Side-chain preferences of a nanobody against a VbhA antitoxin domain

The surface covered by the nanobody was largely helical, with leucine, methionine, valine and alanine side chains lying among arginines and acidic residues. It belonged to an antitoxin VbhA domain-containing protein from Polyangiaceae. All structures and effects on binding described here were computed, and none was measured in the laboratory.

Target sequence: MRSKTETVAGLRRMLNEMLAARERGESAPRLSRTQGYMDGYMRALLDSGQVTRQELLEIVAVERARVSGPATAEIHPASLSA

Starting nanobody sequence: QVQLQESGGGLVQAGGSLRLSCAASGNIDSGSLMGWYRQAPGKEREFVAGIVRSGEAVYADSVKGRFTISRDNAKNTVYLQMNSLKPEDTAVYYCAVREEGLFRVLEGRNYWGQGTQVTVSS

Co-folded model of the target and the binder:
């Protein structure tokens, strides 16, 4: 039962909590502290070989998408060059 | 740096289907999420579906079971198959790319397409 699955679930919860705190308007100093903890946690997982860089980036992307709200509401057309 | 070209929108009867495509050009990092958002007149833009390069997908509750997102990594193209369409699905659908950094996850950039109109008539 020791597993990459359990490790990833913990990471997903931490990301969700941090991103939700930003949605609630958490203070900049508290968000910066939480981001520091998150950065250290991800570094440890990479150094231990439990996850790859690609996996971490995708986990972050997925958890940001799950935390829907005003952060996803802004309309900015991409540069058009097609 | 990232340019998005959407296609596949149109007018369809309730219960019908449409398939949206979005081709991305430019440099897309392998951790980028590609996805779709939609905005109806007078409403806020809302997330519809997103997919990462490995194939993990996320859906808004309002579209689960009816919409399917898929991705062709070789073409940097994302597809949204929309089935069982309802009038409330009427909106401009925007393709989006979100680039993530490994650290400082509170930062990042979104790139958006110009949008494609989907209209579902009763």
């Amino acid at each position: 039962m020791r597993s990459k699955t359990e490790t990833v679930a913990g990471l997903r919860r931490m990301l969700n909590e941090m991103l939700a705190a930003r949605e609630r308007g958490e203070s900049a100093p508290r968000l910066s502290r939480t981001q520091g903890y998150m950065d250290g946690y991800m570094r440890a997982l990479l150094d231990s070989g439990q996850v790859t860089r690609q996996e971490l980036l995708e986990i972050v992307a997925v958890e940001r998408a799950r935390v829907s709200g005003p952060a996803t509401a802004e309309i900015h057309p991409a540069s058009l060059s097609a | 740096q990232v340019q998005l070209q959407e296609s596949g929108g149109g007018l369809v009867q309730a219960g019908g289907s449409l398939r949206l495509s979005c081709a991305a050009s430019g440099n897309i990092d392998s951790g980028s999420l590609m996805g779709w958002y939609r905005q109806a007149p007078g409403k806020e833009r809302e997330f519809v579906a997103g997919i990462v390069r490995s194939g993990e997908a996320v859906y808004a509750d309002s579209v689960k079971g009816r919409f399917t997102i898929s991705r062709d990594n070789a073409k940097n193209t994302v597809y949204l198959q929309m089935n069982s369409l309802k009038p409330e699905d009427t909106a401009v659908y925007y393709c989006a790319v979100r680039e993530e950094g490994l650290f400082r996850v509170l930062e990042g950039r979104n790139y958006w397409g110009q949008g494609t109109q989907v209209t579902v008539s009763s």

Residues were numbered sequentially along each chain, without an antibody numbering scheme. Initially, CDR3 lay against the target from Leu15 to Arg64, CDR2 met its Glu58, Val62 and Arg66, and CDR1 reached its Gln54 and Ala61. At each step a script made substitutions in the best design so far, the incumbent, and the variant was compared with it.

The first step put aspartate in place of Phe103, a CDR3 residue that had rested against the target's Asp39, Met42 and Arg43. Our calculations indicated that the substitution favored complex formation, and the variant became the incumbent. Asp103 formed a salt bridge with Arg43, and the binder's Val105 gained a backbone hydrogen bond to Asp39, although its Ser30 lost hold of the target's Gln54. A small polar residue probably suited this charged patch better than an aromatic ring.

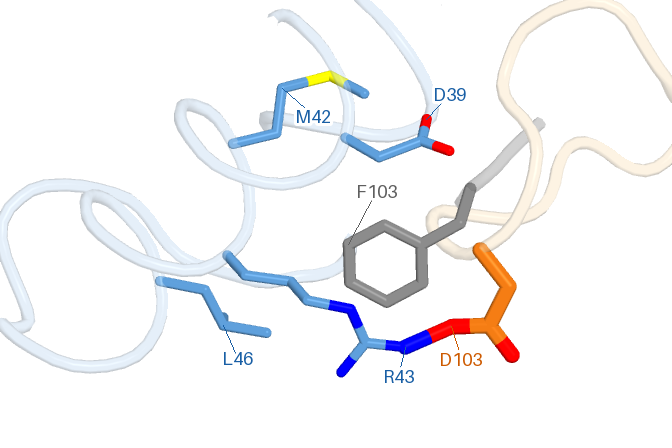
Aspartate (orange) in place of Phe103 (gray), with target residues Asp39, Met42, Arg43 and Leu46 (blue). Throughout, dashed lines are the polar contacts of just the one model drawn; the text goes by what most predictions agree on, which may be fewer bonds.

Aspartate was next tried in place of Leu106 in CDR3, which had packed against the target's Met18, Arg22, Leu31 and Gln35. The variant's predicted affinity was maintained, and the incumbent stood. Asp106 made a salt bridge with Arg22 and a hydrogen bond to Gln35, which may have compensated for the lost packing.

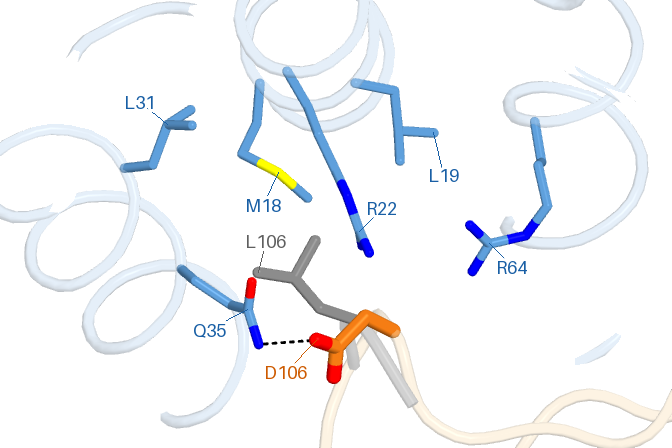
Aspartate in place of Leu106, with target residues including Met18, Arg22 and Gln35.

The third step combined alanine in place of Leu33 in CDR1 with lysine in place of Arg104 in CDR3. These had contacted the target's Ala61 and Gln35, respectively. Modelled recognition of the target was far poorer than in the incumbent, and both were discarded. Ala33 scarcely reached Ala61, and Lys104 only grazed Gln35 and Asp39. Shortening the leucine may have left a gap, but this step could not separate the two effects.

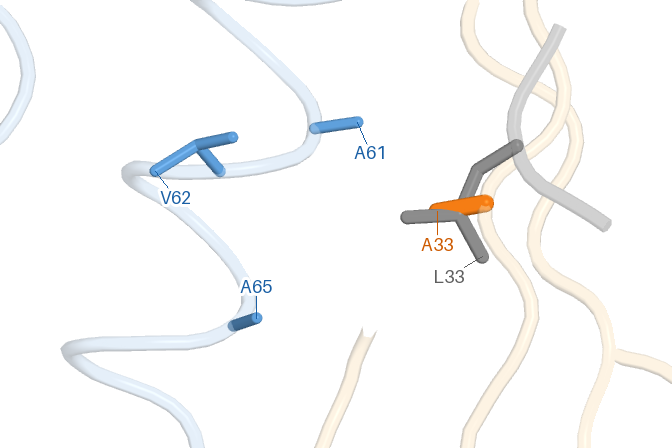
Alanine in place of Leu33, with target residues Ala61, Val62 and Ala65.

Asparagine in place of Glu107 altered a CDR3 residue in marginal contact with the target's Gln35 and Arg64. The calculations indicated that this was neutral toward complex formation, so glutamate remained. Asn107 made no lasting contact, suggesting that the side chain here contributed little.

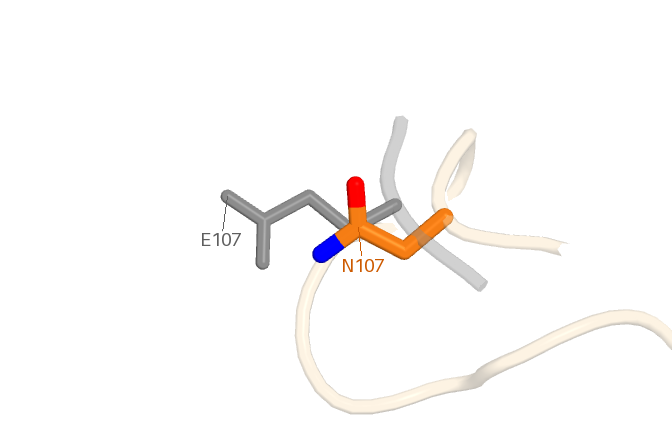
Asparagine in place of Glu107, with no target residue near enough to be drawn.

Threonine was then put in place of the binder's Leu106, which had backbone hydrogen bonds to the target's Arg22 and Gln35 in addition to its packing. Computed affinity was essentially unchanged, and leucine was retained. Thr106 no longer reached Leu31, but it still lay against Met18, Arg22 and Gln35 and hydrogen-bonded to the latter two. As with aspartate, polar bonds appeared to make up for a smaller hydrophobic surface.

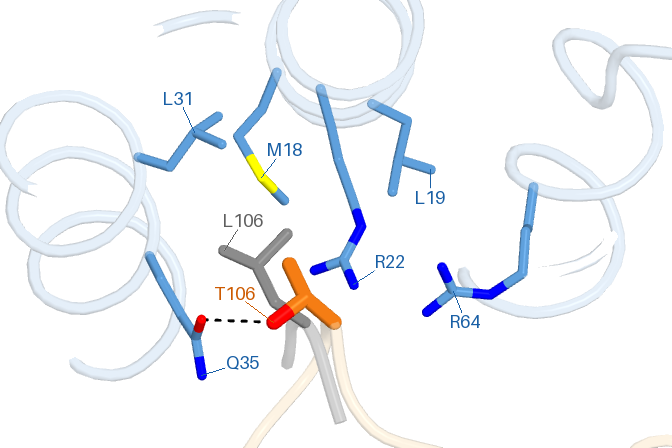
Threonine in place of Leu106, with target residues including Arg22, Leu31 and Gln35.

The sixth step introduced isoleucine in place of Ser30, a CDR1 residue that by then had no stable contact with the target. Predicted recognition improved over the incumbent, and the substitution was carried forward. Ile30 packed against the target's Gln54. The larger nonpolar side chain probably helped by covering surface that serine had left unused.

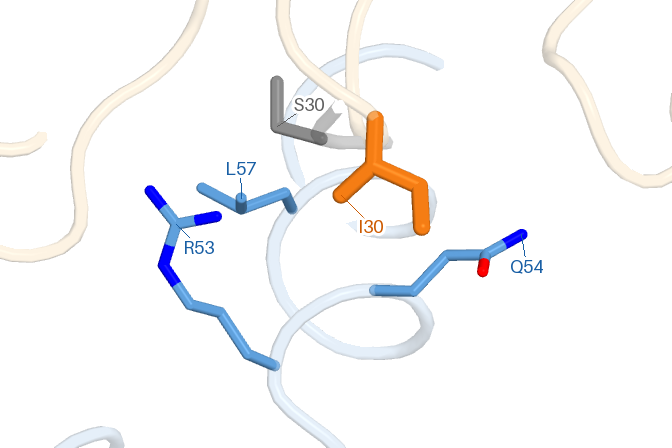
Isoleucine in place of Ser30, with target residues Arg53, Gln54 and Leu57.

Leucine in place of Ser54 changed a CDR2 residue that had made both side-chain and backbone hydrogen bonds to the target's Glu58. By our calculations this strongly disfavored complex formation, and it was rejected. Leu54 kept the backbone bond and packed against the target's Gln54 and Glu58, while the binder's Val58 lost contact with Val62 and Ala65. Removing a hydroxyl partner from the carboxylate was probably costly, and the added bulk may have unsettled the loop.

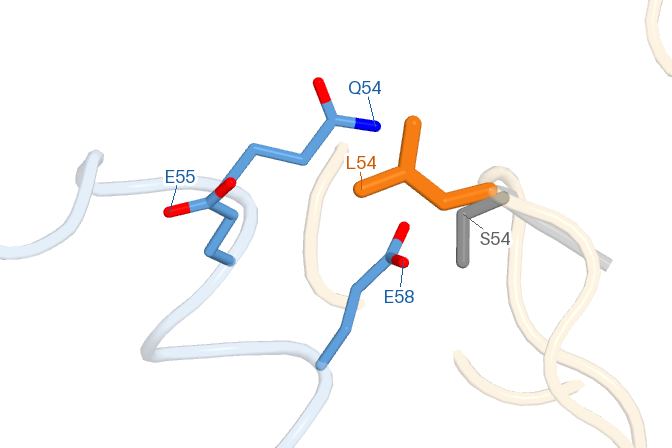
Leucine in place of Ser54, with target residues Gln54, Glu55 and Glu58.

The eighth step put tyrosine in place of the binder's Leu106, among the target's Met18, Arg22, Leu31 and Gln35. The variant's expected affinity decreased, and it was set aside. Tyr106 retained much of the packing but lost Leu31, and the binder's Arg104 and Val105 lost backbone hydrogen bonds to Asp39 and, for Val105, to Gln35. The ring was probably too large to fit without displacing its neighbors.

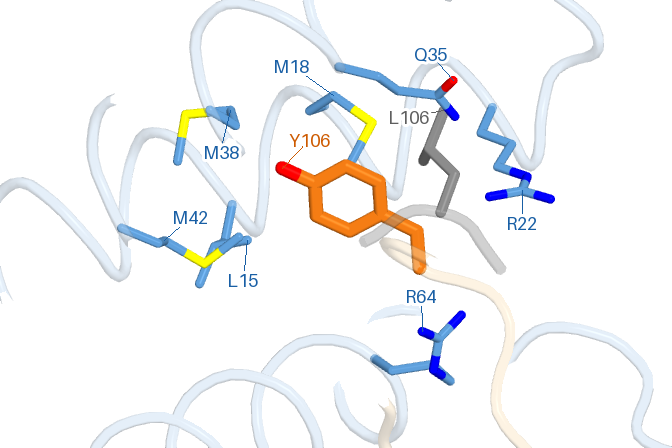
Tyrosine in place of Leu106, with target residues including Met18, Arg22, Gln35 and Met38.

Glutamine in place of Asp29 altered a CDR1 residue that had formed a salt bridge with the target's Arg53. Modelled recognition was about equal to that of the incumbent, which was kept. Gln29 lay against the target's Leu57 instead, apparently exchanging an ion pair for packing of similar value.

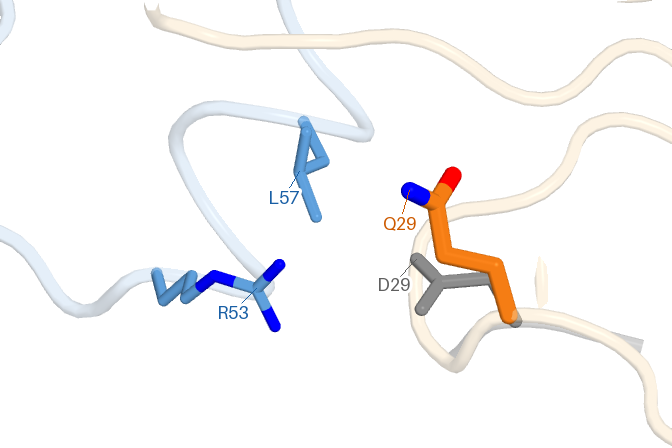
Glutamine in place of Asp29, with target residues Arg53 and Leu57.

The tenth step placed isoleucine at Gly101 in CDR3, which had only brushed the target's Leu57. The calculations indicated a neutral effect on complex formation, and glycine stayed. Ile101 found no persistent partner, while nearby CDR3 residues gained some packing and lost backbone hydrogen bonds to the target's Gln35. Extra hydrophobic bulk seemed to offer little without a surface to meet.

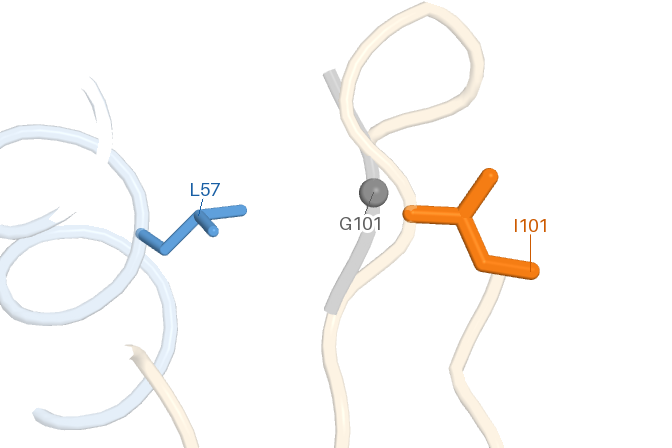
Isoleucine in place of Gly101, with target residue Leu57.

Phenylalanine was then tried in place of Arg98 in CDR3. The arginine had packed against the target's Arg64, despite their like charges, and formed a salt bridge with its Glu74. Predicted affinity decreased sharply, and the variant was dropped. Phe98 made no regular contact, and the binder's Val58, Arg104 and Leu106 also lost interactions. The arginine's contacts evidently outweighed any repulsion.

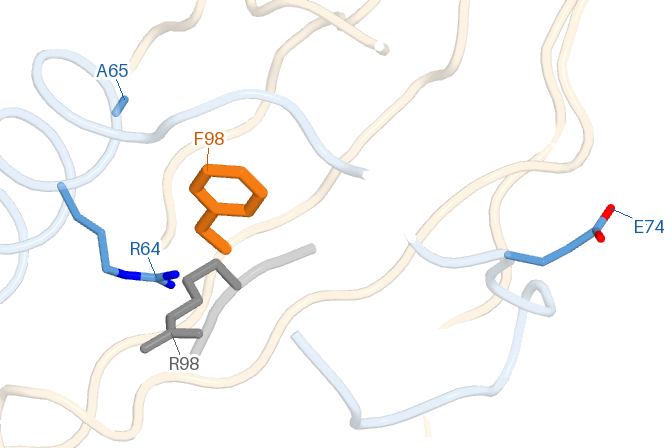
Phenylalanine in place of Arg98, with target residues Arg64, Ala65 and Glu74.

The twelfth step put proline in place of the binder's Leu106, whose backbone had bonded to the target's Arg22 and Gln35. Computed recognition was poorer than in the incumbent, so leucine again remained. Pro106 had only a backbone hydrogen bond to the target's Arg64, with the former packing and bonds gone. Its rigid ring and lack of an amide hydrogen probably conflicted with the conformation needed here.

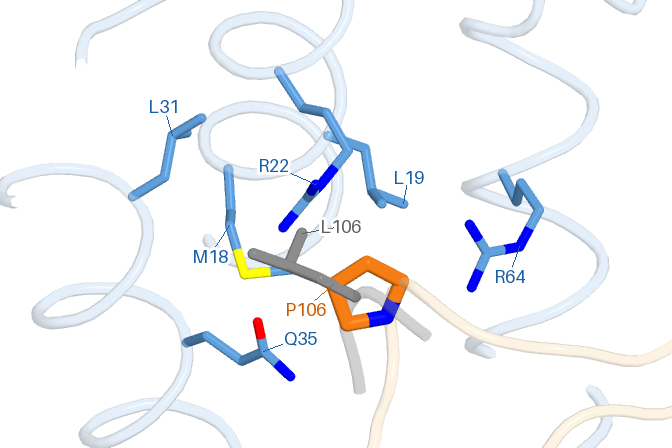
Proline in place of Leu106, with target residues including Arg22, Gln35 and Arg64.

Asparagine in place of Arg98 returned to the binder residue that had engaged the target's Arg64 and Glu74. Our calculations indicated that it disfavored complex formation, and it was not adopted. Asn98 made only slight contact with the target's Ala71, though the binder's Tyr37, Asn110 and Trp112 now met its Pro70. Since both an aromatic and a short polar replacement fared worse, arginine's reach and charge probably mattered.

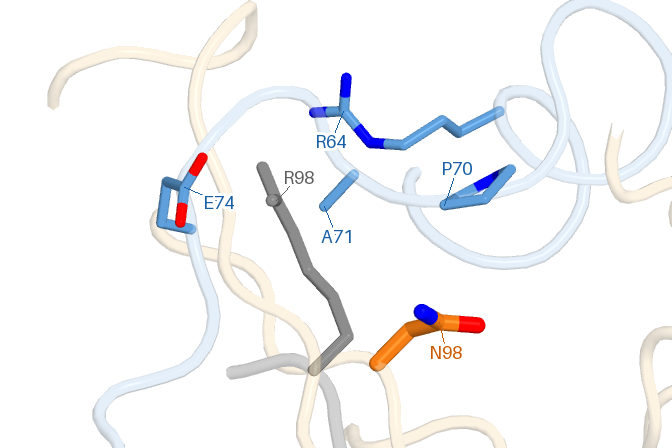
Asparagine in place of Arg98, with target residues Arg64, Pro70, Ala71 and Glu74.

The fourteenth step paired isoleucine in place of Leu106 with glutamine in place of Asn110, both in CDR3. The leucine had occupied the target's site around Met18 and Arg22, and the asparagine had hydrogen-bonded to its Glu74. The variant's predicted affinity decreased, and neither was kept. Ile106 packed against Arg22, Leu31 and Gln35 but lost Met18 and its backbone bonds, while Gln110 had no settled contact. Either substitution, or both, could have been responsible.

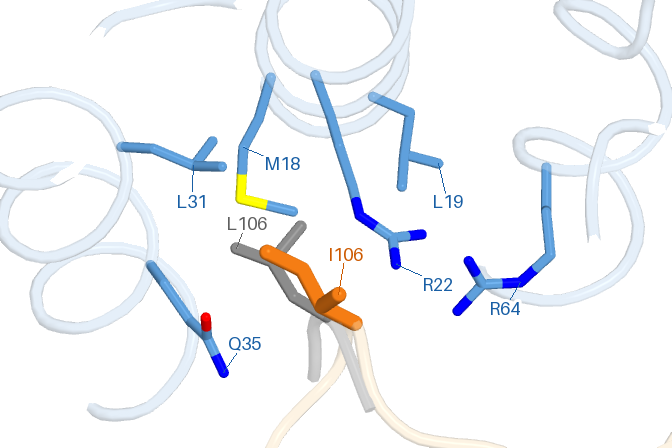
Isoleucine in place of Leu106, with target residues including Met18, Arg22, Leu31 and Gln35.

Glutamine in place of Asp29 was then combined with serine in place of Gly108 in CDR3. The aspartate had paired with the target's Arg53, whereas the glycine had made no consistent contact. Modelled recognition improved over the incumbent, and both substitutions were carried forward. Gln29 again met the target's Leu57, and Ser108 packed against its Arg64. Because Gln29 alone had been neutral in the same background, the gain probably depended on Ser108, either by itself or together with the glutamine.

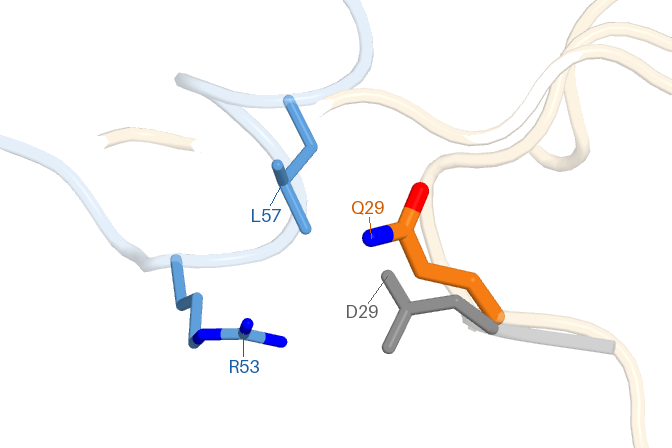
Glutamine in place of Asp29, with target residues Arg53 and Leu57.

The sixteenth step put threonine in place of the binder's Asp103, the salt-bridge partner of the target's Arg43. The calculations indicated that this was neutral toward complex formation, and aspartate was retained. Thr103 merely grazed the target's Asp39. The salt bridge thus seemed dispensable, and the gain in the first step may have owed more to exchanging phenylalanine for a small polar residue.

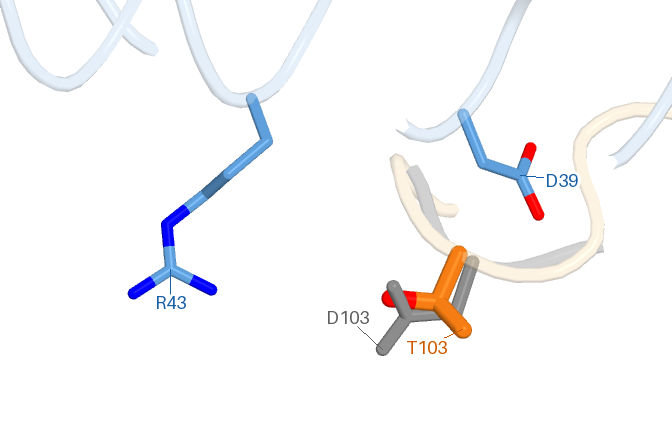
Threonine in place of Asp103, with target residues Asp39 and Arg43.

Asparagine in place of Gly31 changed a CDR1 residue in light contact with the target's Gln54, Leu57, Glu58 and Ala61. Expected affinity fell steeply, and the substitution was rejected. Asn31 packed against Leu57, but the nanobody shifted on the target, and CDR3 lost contacts with Leu31, Met42 and Arg64. Glycine probably allowed a close approach that left no room for this side chain.

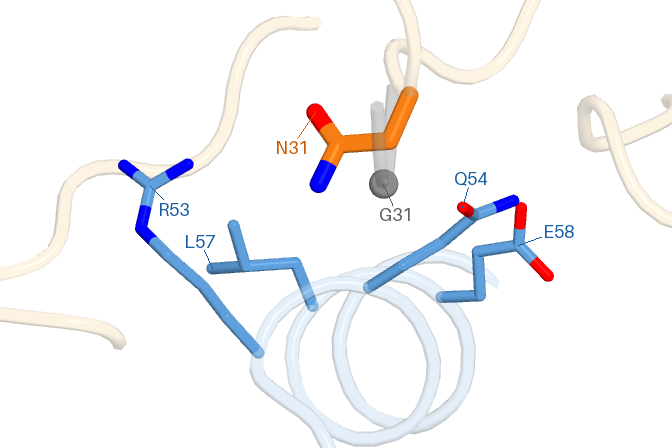
Asparagine in place of Gly31, with target residues Arg53, Gln54, Leu57 and Glu58.

Lysine in place of the binder's Arg104, which had a backbone hydrogen bond to the target's Asp39, was next examined alone. Predicted recognition was about equal to that of the incumbent, which stood. Lys104 rested against the target's Gln35, and either basic residue seemed acceptable. This pointed to Ala33 as the likelier cause of the loss in the third step, although the background had since changed.

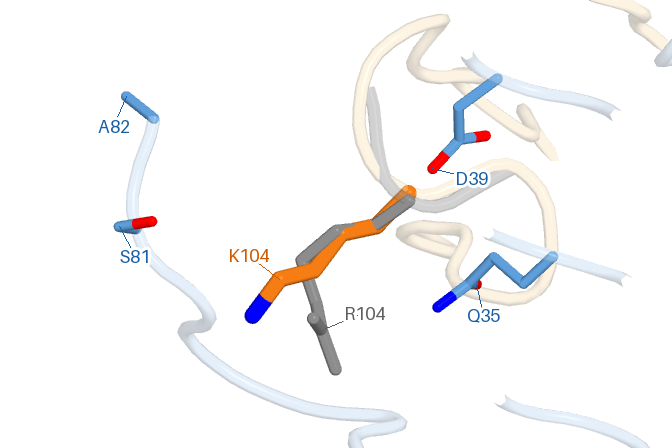
Lysine in place of Arg104, with target residues including Gln35 and Asp39.

The nineteenth step put phenylalanine in place of Val52, a CDR2 residue packed against the target's Glu58 and Val62. Our calculations indicated that this strongly disfavored complex formation, and valine was kept. The variant could not be placed on the target with confidence, so no new contacts could be assigned. The ring may have been too large for the space against the helix.

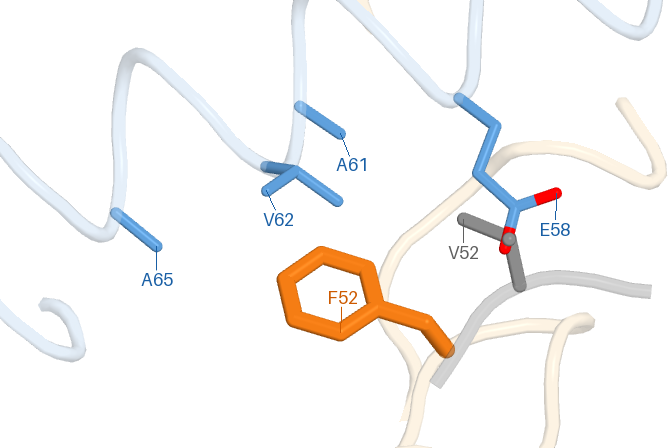
Phenylalanine in place of Val52, with target residues Glu58, Ala61, Val62 and Ala65.

The best design overall was the incumbent from the fifteenth step, carrying Gln29, Ile30, Asp103 and Ser108. Its interface was modelled with confidence, and it was predicted to bind far better than the starting nanobody.

Final nanobody sequence: QVQLQESGGGLVQAGGSLRLSCAASGNIQIGSLMGWYRQAPGKEREFVAGIVRSGEAVYADSVKGRFTISRDNAKNTVYLQMNSLKPEDTAVYYCAVREEGLDRVLESRNYWGQGTQVTVSS

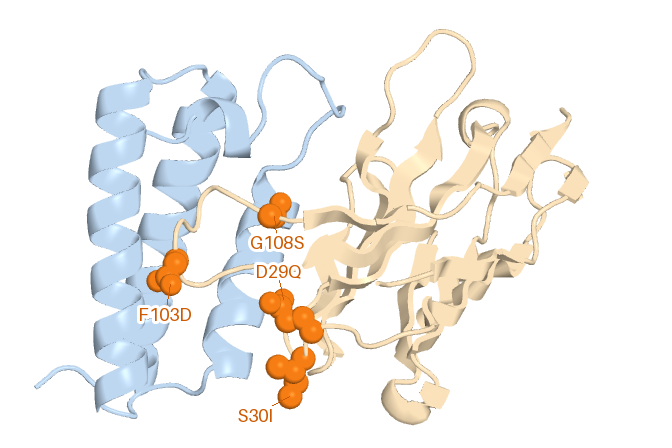
The final complex, with the target in pale blue, the binder in pale orange and side chains differing from the start as orange spheres.

Taken together, the predictions favored a close fit along the target helix from Gln54 to Arg66. On the binder, this meant glycine at 31, compact valine at 52, a serine at 54 to bond with the target's Glu58, isoleucine at 30 and probably leucine at 33. In CDR3 they favored arginine at 98 and probably serine at 108, both against the target's Arg64, and a small polar residue at 103. Position 106 accepted leucine, or aspartate or threonine able to bond with the target's Arg22 and Gln35, while 29, 101, 104 and 107 tolerated the alternatives tried. The binder's Leu102 and Val105 supplied hydrophobic packing, and its Glu56 and Glu100 paired with target arginines, but these were never varied. The predictions weighed against larger side chains at 31, 52 and 54, tyrosine or proline at 106, and the loss of Arg98. Poorer variants often lost backbone hydrogen bonds between CDR3 and the target's Gln35 or Asp39, so added packing appeared most useful where it left the loops seated as before.